Student: The target is a histidine phosphatase family protein from Eubacteriales.

Target sequence: MENAITRLYLVRHCQSMGNLQNIFQGQHEYDVSPVGEQQLALLSLRFRNIHLDAIYSSPLQRAAKTAEAINVYHNLPITPLDDLMEIDVGELEAKPLGDLPALYPVLSRHWNETPQDCVFPGGESMRQVFERASSALRTILAESAGKTVLVASHGCLLRSMACALLYGTVGALPQVVLSGNTSVSEFEVSASGVRVVRMNDLSHLPPELLGDPHQYDLKK

Starting nanobody: QVQLVESGGGSVQPGESLRLSCQASGRIVRFLLMAWYRQAPGKQRELVARITNEDFKLYGDSAWGRFTISRDNTRNTVYLQMTSLNVEDTAVYYCNGDTDESGDPESEGSYWGRGTQVTVSS

Predicted complex (target, then binder):
């Protein structure tokens, strides 16, 4: 039986000043870092010969600028979706990552071990992010049969979107790691199911532009 | 005790089809995730397909476009319909069930069958 296949790219935004300064970033704006600009140039080259039909983006500038860099050789409209914004981290916004285990020990343990149980005071829970990531995924896929589409977003949002796609349940979040600024994950999706083509690919970056894969391990 | 029992394996020629079944028995257990893995001689065990109790399906590269996973929750049974079989599909096929939604096949909530042999040869 023939099924129309959607090719789906998930791309985490480039390095921001918040990543560079090791602070927790939610829905506040942070400028693209100098390393981030270099990452964007290489991301543009990676996608120059890859066919795309549509680009969706978080409205936050770090993600929108990443979508713009991908779009340099494609000249497509970029559709902003509020549901693609990063988790609202509430009180933790802009706090140094190194301070969090002492200040928020229960939240830090959940973050490391059972991210689905994270609740950010004054912000969102990870379960809420999973719900809006799932909703955005359904909306995007409903319009994308037989097309190649790209989503530019953030660490927690894309982790939840991949979890919804691969497992269909928030409890499996520990099995999903989306890492590295500008990482590219690629899936084939049809009515009959999903196949992973690649996860968290950073092959467009030289070693000096790679980040610390453990930057967000909130251990004392 | 919970046991997963595979059936439907056997020998076939290239291009033919087989349907594997895996039924849970013993005490009543609700599996949130069920899956098929396979292991060919000298190779690592690999995921063939996974299905949730909400019918979300993931396929490995070897299965994509040729195999279909399905489940019957009332019978605690998962199936693998294999078509267009080739020699590279020769392996022991294992059923896996996960009672917690962890998705981790090595978790305490994960159960394995003993496997069923599939042989594809001309």
């Amino acid at each position: 039986m023939e099924n129309a296949i959607t090719r789906l790219y998930l791309v985490r935004h480039c390095q921001s000043m918040g990543n560079l300064q090791n602070i927790f970033q939610g829905q506040h704006e942070y400028d693209v870092s100098p390393v981030g600009e270099q990452q964007l140039a290489l991301l543009s080259l990676r996608f120059r010969n890859i066919h795309l039909d549509a680009i969706y983006s978080s409205p936050l500038q770090r993600a929108a600028k990443t979508a713009e860099a991908i779009n340099v050789y494609h000249n497509l409209p970029i559709t902003p979706l509020d549901d693609l914004m990063e988790i609202d981290v509430g009180e933790l916004e802009a706090k140094p990552l190194g301070d969090l285990p002492a200040l928020y020990p229960v939240l830090s343990r959940h973050w490391n071990e059972t991210p689905q149980d994270c609740v950010f005071p004054g912000g969102e829970s990870m379960r809420q992010v999973f719900e809006r990531a799932s909703s955005a995924l359904r909306t995007i896929l409903a319009e994308s049969a037989g097309k190649t589409v790209l989503v530019a977003s953030h660490g927690c949002l894309l982790r939840s979107m991949a979890c919804a796609l691969l497992y269909g349940t928030v409890g499996a979040l520990p099995q999903v790691v989306l890492s590295g600024n500008t990482s590219v994950s690629e899936f084939e999706v049809s009515a009959s199911g999903v196949r992973v083509v690649r996860m968290n690919d950073l092959s467009h970056l030289p070693p000096e532009l790679l980040g610390d894969p453990h930057q967000y391990d909130l251990k004392k | 005790q919970v046991q997963l029992v595979e059936s439907g394996g056997g020998s076939v020629q290239p291009g033919e089809s087989l349907r594997l079944s895996c039924q849970a028995s013993g005490r009543i257990v609700r599996f949130l995730l069920m899956a098929w893995y396979r292991q060919a001689p000298g190779k690592q065990r690999e995921l063939v397909a996974r299905i949730t109790n909400e019918d979300f399906k993931l396929y490995g590269d070897s299965a994509w476009g040729r195999f279909t996973i399905s489940r019957d929750n009332t019978r605690n049974t998962v199936y693998l319909q294999m078509t267009s079989l080739n020699v590279e599909d020769t392996a022991v096929y294992y059923c896996n069930g996960d009672t917690d939604e962890s998705g981790d096949p090595e978790s305490e909530g994960s159960y394995w069958g003993r496997g069923t042999q599939v042989t594809v040869s001309s």

Tutor: Every structure and binding effect here is a prediction from computer-modelled interfaces, not a measurement.

Student: Numbering sequentially along the chain, what about mutating the nanobody's leucine 58 to phenylalanine and glycine 103 to glutamate? Leu58, in CDR2, rests on the target's Leu166 and Val194; Gly103, in CDR3, grazes its Tyr167 and Gln175.

Tutor: The pair is expected to hurt badly, so the starting design remains our baseline. No reliable pose emerges, and neither mutation can be blamed individually.

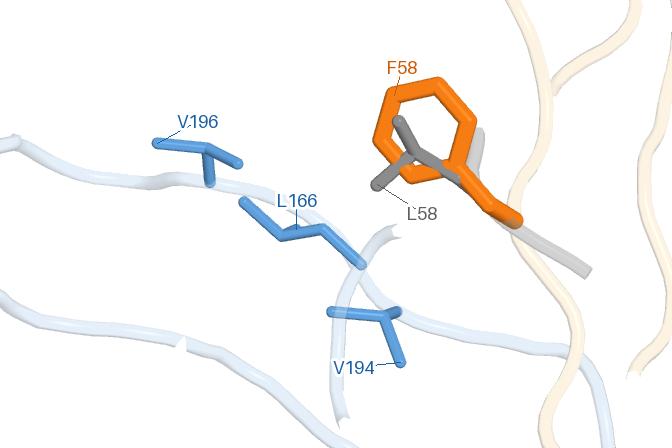
Leucine 58 to phenylalanine beside target Leu166, Val194 and Val196, with the old side chain gray, the new orange and the target blue. Throughout, dashed lines are the polar contacts of just the one model drawn; only those that persist from model to model count as bonds in the text.

Student: And glycine 103 to methionine alone, at that same spot by the target's Tyr167 and Gln175?

Tutor: That is a large predicted gain, and becomes the baseline. Met103 packs against the target's Tyr167 and Thr169, probably covering surface that glycine cannot reach. The nanobody's Thr52 also meets Tyr167, while its Glu101 stops packing on Thr169.

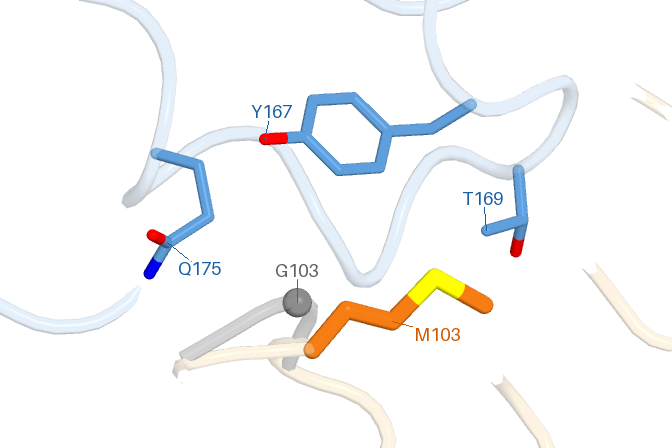
Glycine 103 to methionine, with target Tyr167, Thr169 and Gln175.

Student: Leu58 now leans only on the target's Val194. What does leucine 58 to asparagine do?

Tutor: It is predicted to be highly deleterious, and the model cannot place the nanobody with confidence. A polar amide is probably a poor partner for valine's hydrocarbon side chain.

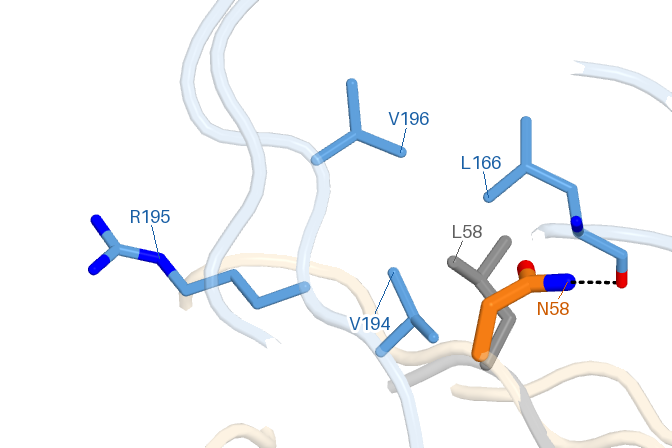
Leucine 58 to asparagine, with target Leu166, Val194, Arg195 and Val196.

Student: How about serine 102 to arginine with glycine 109 to histidine, both in CDR3? Ser102 makes a backbone hydrogen bond to the target's Gln175, and Gly109 has no lasting contact.

Tutor: Together they are predicted to be beneficial, and both join the baseline. Arg102 keeps the backbone bond, His109 finds no stable partner, and Thr52 loses its packing on the target's Tyr167. These contacts neither explain the gain nor show which mutation supplies it.

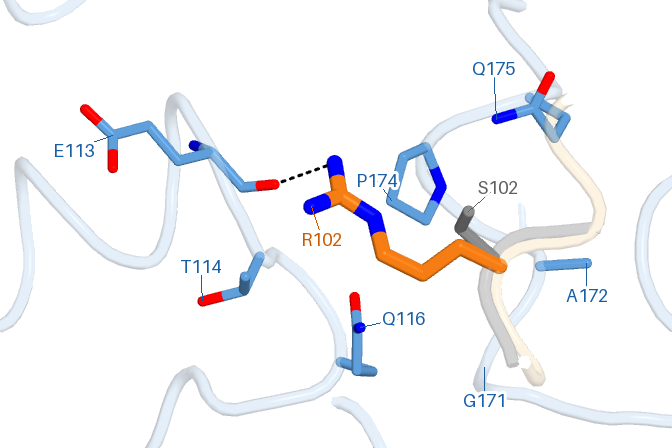
Serine 102 to arginine, with target residues including Gln116, Ala172 and Gln175.

Student: In CDR2, Phe56 lies against the target's Tyr167 and Gly168. What about phenylalanine 56 to valine?

Tutor: It is expected to help, so the baseline takes it too. Val56 keeps only the Tyr167 contact. Perhaps a compact hydrophobic group fits more easily beside that ring, though the contacts alone don't establish why.

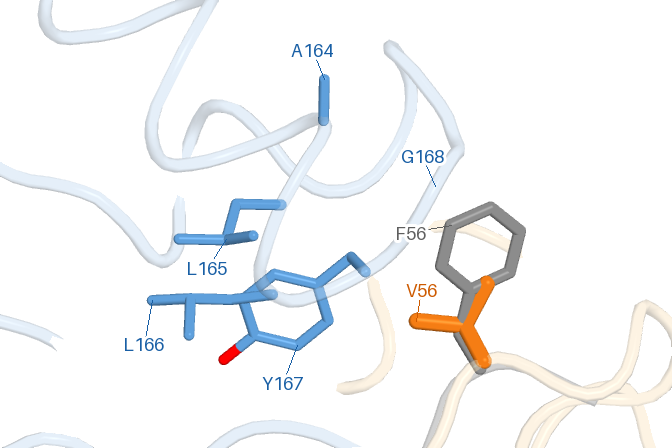
Phenylalanine 56 to valine, with target Leu166, Tyr167 and Gly168.

Student: Suppose we combine arginine 50 to asparagine with arginine 102 to lysine? Arg50, in CDR2, hydrogen-bonds to the target's Leu166 backbone and packs against Tyr167; Arg102 has its backbone bond to Gln175.

Tutor: That variant is a predicted loss. Lys102 preserves its bond, but Asn50 makes no persistent contact. Leu58 also leaves the target's Val194, while Thr52 regains Tyr167. Asparagine may be too short to replace Arg50, although the lysine could contribute.

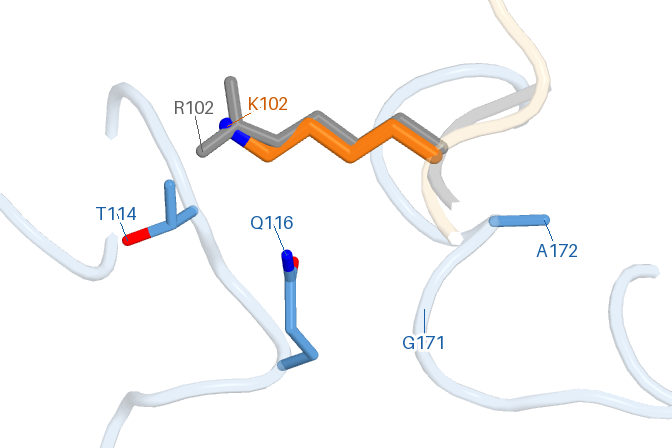
Arginine 102 to lysine, with target Thr114, Gln116, Gly171 and Ala172.

Student: What about arginine 50 to glycine by itself, where Arg50 touches the target's Leu166 and Tyr167?

Tutor: It is predicted to be very harmful, leaving no trustworthy pose. Glycine has no side chain to offer the hydrogen bond or the packing, which suggests that Arg50 anchors this patch.

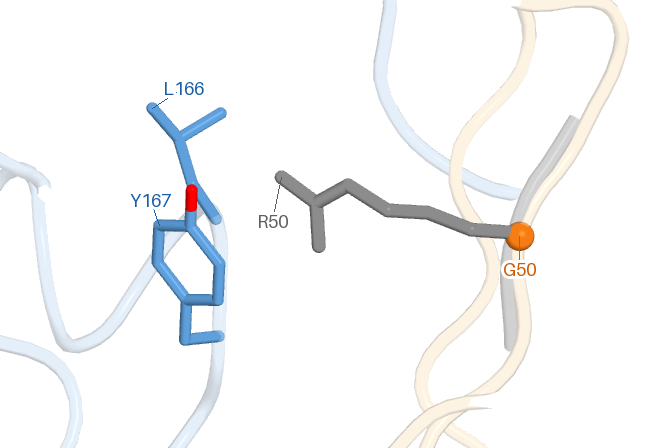
Arginine 50 to glycine, laid onto the earlier design's pose, with target Leu166 and Tyr167.

Student: Would leucine 58 to isoleucine change anything at the contact with the target's Val194?

Tutor: It is expected to hurt, so leucine stays. Ile58 touches both Leu166 and Val194 and is similarly hydrophobic, so shape may be the issue: isoleucine branches closer to the backbone.

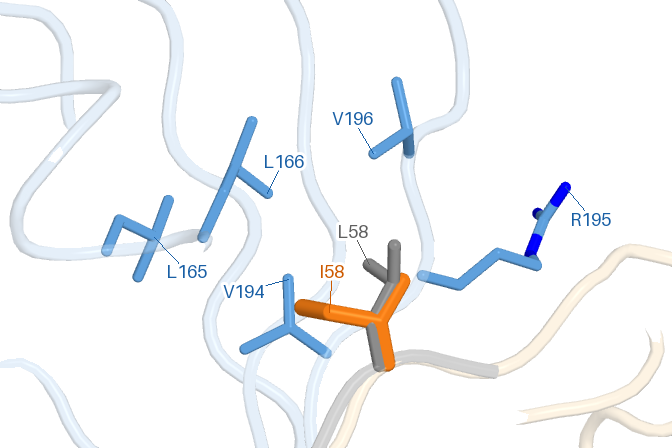
Leucine 58 to isoleucine, with target residues including Leu166 and Val194.

Student: Thr52, in CDR2, only brushes the target's Tyr167. How does threonine 52 to isoleucine fare?

Tutor: It is predicted to be neutral, and the baseline keeps threonine. Ile52 does pack against Tyr167, so another branched side chain seems to fit, but the contact brings no evident advantage.

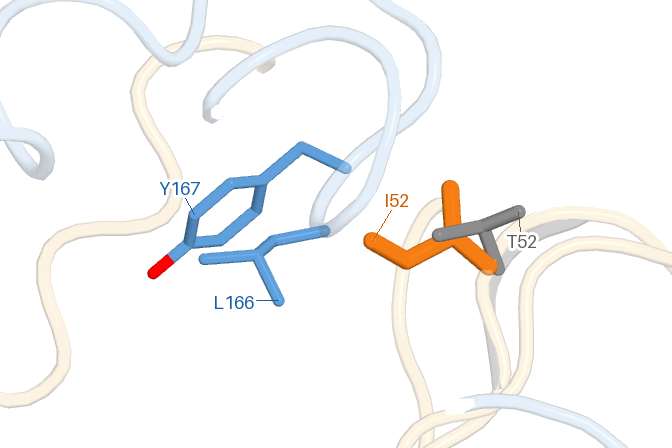
Threonine 52 to isoleucine, with target Leu166 and Tyr167.

Student: What if we revert arginine 102 to serine and methionine 103 to glycine? Arg102 bonds through its backbone to the target's Gln175, and Met103 sits against Tyr167 and Thr169.

Tutor: The double reversion is predicted to be deleterious. Both residues now merely skim Gln175, and Glu101 loses its backbone bond to the target's Ala172. Arg50 and Thr52 gain hydrogen bonds to Tyr167, apparently without compensating. Losing methionine's packing is a plausible cause, given its earlier effect alone, but position 102 may matter too.

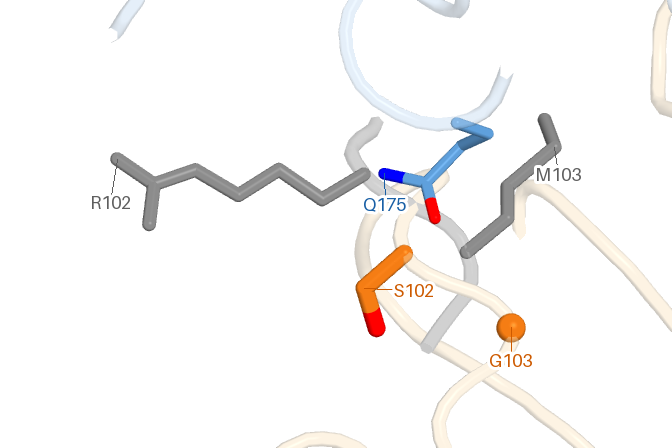
Arginine 102 to serine and methionine 103 to glycine near target Gln175, with the old binder laid onto the new pose.

Student: Consider valine 56 to alanine with leucine 58 to phenylalanine. Val56 touches the target's Tyr167, and Leu58 its Val194.

Tutor: This is a large predicted loss, with no dependable pose. Shrinking one hydrophobic contact while enlarging its neighbor may spoil the fit of CDR2, though this variant cannot separate the effects.

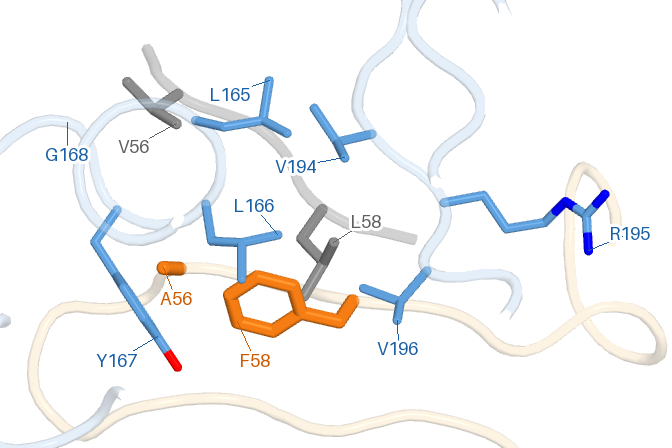
Valine 56 to alanine and leucine 58 to phenylalanine, with target residues including Leu166, Tyr167 and Val194.

Student: And threonine 52 to phenylalanine, where the threonine hardly reaches the target's Tyr167?

Tutor: That is predicted to be harmful. Phe52 lies on the target's Gly168 and Thr169 instead, while Val56 picks up Gly168 and Glu101 hydrogen-bonds to Thr169. The added contacts don't explain the loss; the ring may be too bulky for the space that accepts isoleucine.

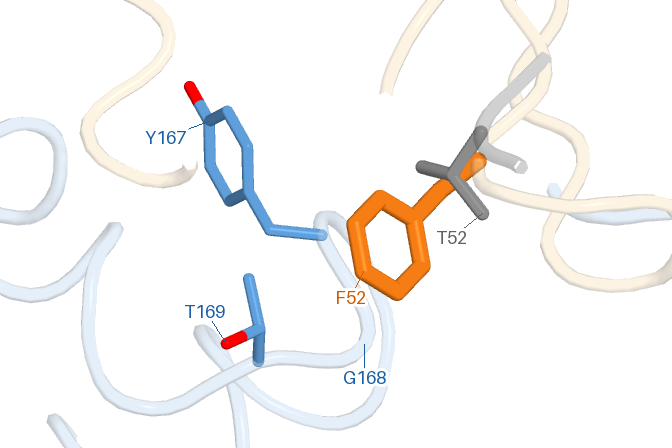
Threonine 52 to phenylalanine, with target Tyr167, Gly168 and Thr169.

Student: What about threonine 52 to aspartate, at that same light contact with the target's Tyr167?

Tutor: It is expected to hurt severely, and no convincing pose is found. Since threonine and isoleucine are both tolerated, the likely problem is a negative charge partly shielded from water beside the tyrosine.

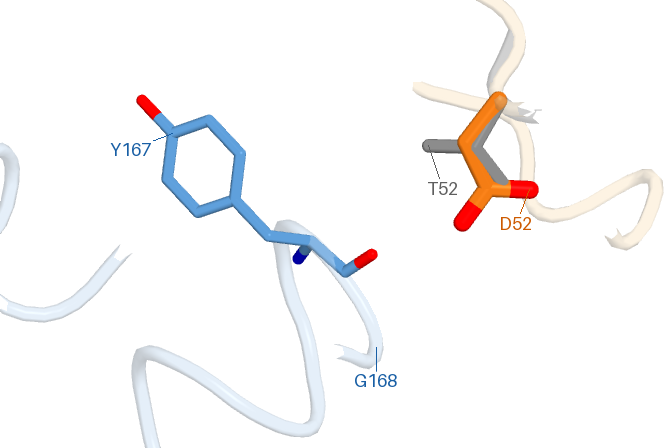
Threonine 52 to aspartate, laid onto the earlier design's pose, with target Tyr167 and Gly168.

Student: What does leucine 58 to phenylalanine do on its own, replacing the leucine against the target's Val194?

Tutor: It gives a predicted loss, though a milder one than either pairing that included it. Phe58 spreads across the target's Leu166, Val194, Arg195 and Val196. Touching more need not mean fitting better, and the ring may crowd the neighboring backbone pairing with Val194.

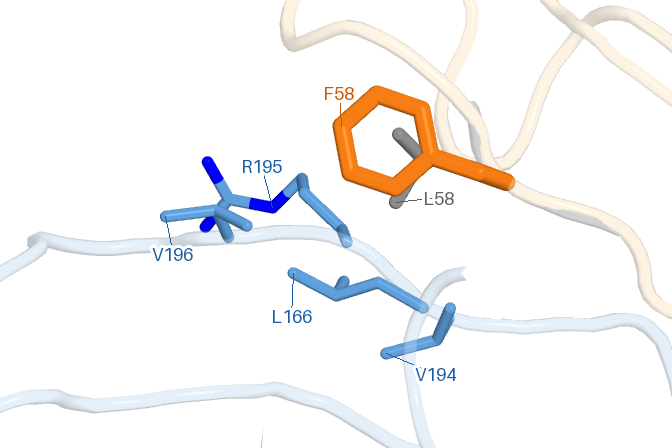
Leucine 58 to phenylalanine, with target Leu166, Val194, Arg195 and Val196.

Student: And leucine 58 to threonine, at the same contact with the target's Val194?

Tutor: It is predicted to be deleterious. Thr58 trades that packing for a hydrogen bond to the target's Leu166 backbone. The nanobody's Leu33 and Thr52 pack against Tyr167, and Thr52 also bonds to its backbone. Those additions seemingly cannot replace leucine's hydrophobic fit.

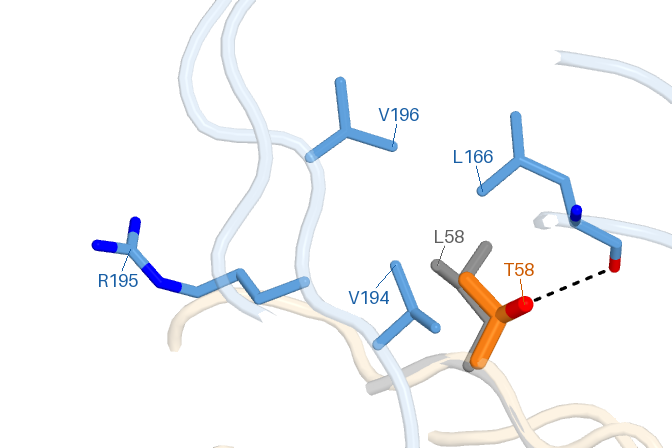
Leucine 58 to threonine, with target Leu166, Val194, Arg195 and Val196.

Student: Arg50 bonds to the target's Leu166 backbone and rests on Tyr167. How about arginine 50 to leucine?

Tutor: It is expected to hurt greatly, and the pose becomes uncertain. Leucine's side chain offers packing but no hydrogen bond. Taken with glycine and asparagine, this suggests the position needs both reach and a hydrogen-bond donor.

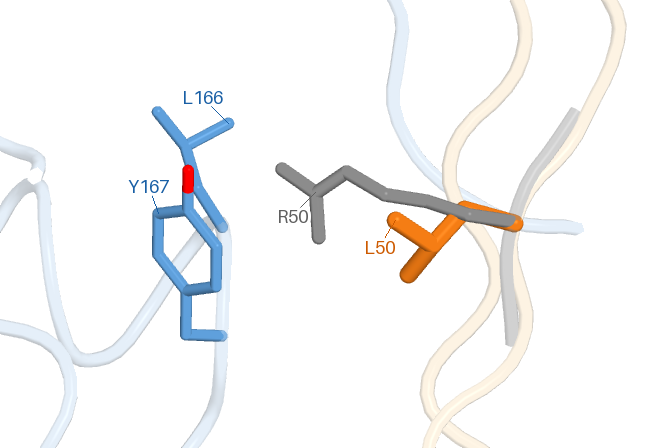
Arginine 50 to leucine, laid onto the earlier design's pose, with target Leu166 and Tyr167.

Student: Which design comes out best overall?

Tutor: The baseline carrying phenylalanine 56 to valine, serine 102 to arginine, glycine 103 to methionine and glycine 109 to histidine. It is a large predicted gain over the start, with a confidently modelled interface.

Final sequence: QVQLVESGGGSVQPGESLRLSCQASGRIVRFLLMAWYRQAPGKQRELVARITNEDVKLYGDSAWGRFTISRDNTRNTVYLQMTSLNVEDTAVYYCNGDTDERMDPESEHSYWGRGTQVTVSS

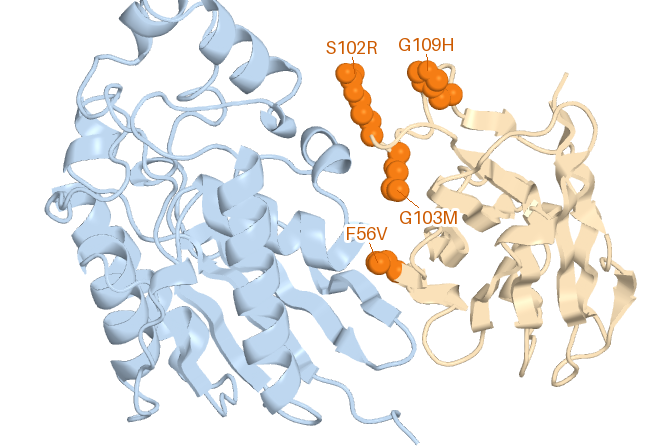
The final complex, with the target pale blue, the nanobody pale orange and side chains that differ from the start as orange spheres.

Student: So what does this target want from a binder?

Tutor: Around the target's Leu166 and Tyr167, at the end of a helix, the predictions favor the long hydrogen-bond donor Arg50, the compact hydrophobic Val56 and the flexible Met103, which also reaches the loop residue Thr169. Against Val194, in a target strand, they favor leucine at 58 over every alternative tried.

The modelled interface also rests on nanobody residues that were never mutated. Lys57 and Tyr59 pair their backbones with Val194, Asp61 forms a salt bridge with Arg195, and Trp64 packs on that strand while hydrogen-bonding to Glu188. Glu101 and Arg102 make backbone bonds to the target's Ala172 and Gln175. Arg102 and His109 are favored only as a pair.

The predictions argue against shortening Arg50, putting polar, aromatic or differently branched residues at 58, and placing a ring or negative charge at 52, where threonine or isoleucine suffices. Throughout, they favor a well-fitting side chain over one that simply touches more of the target.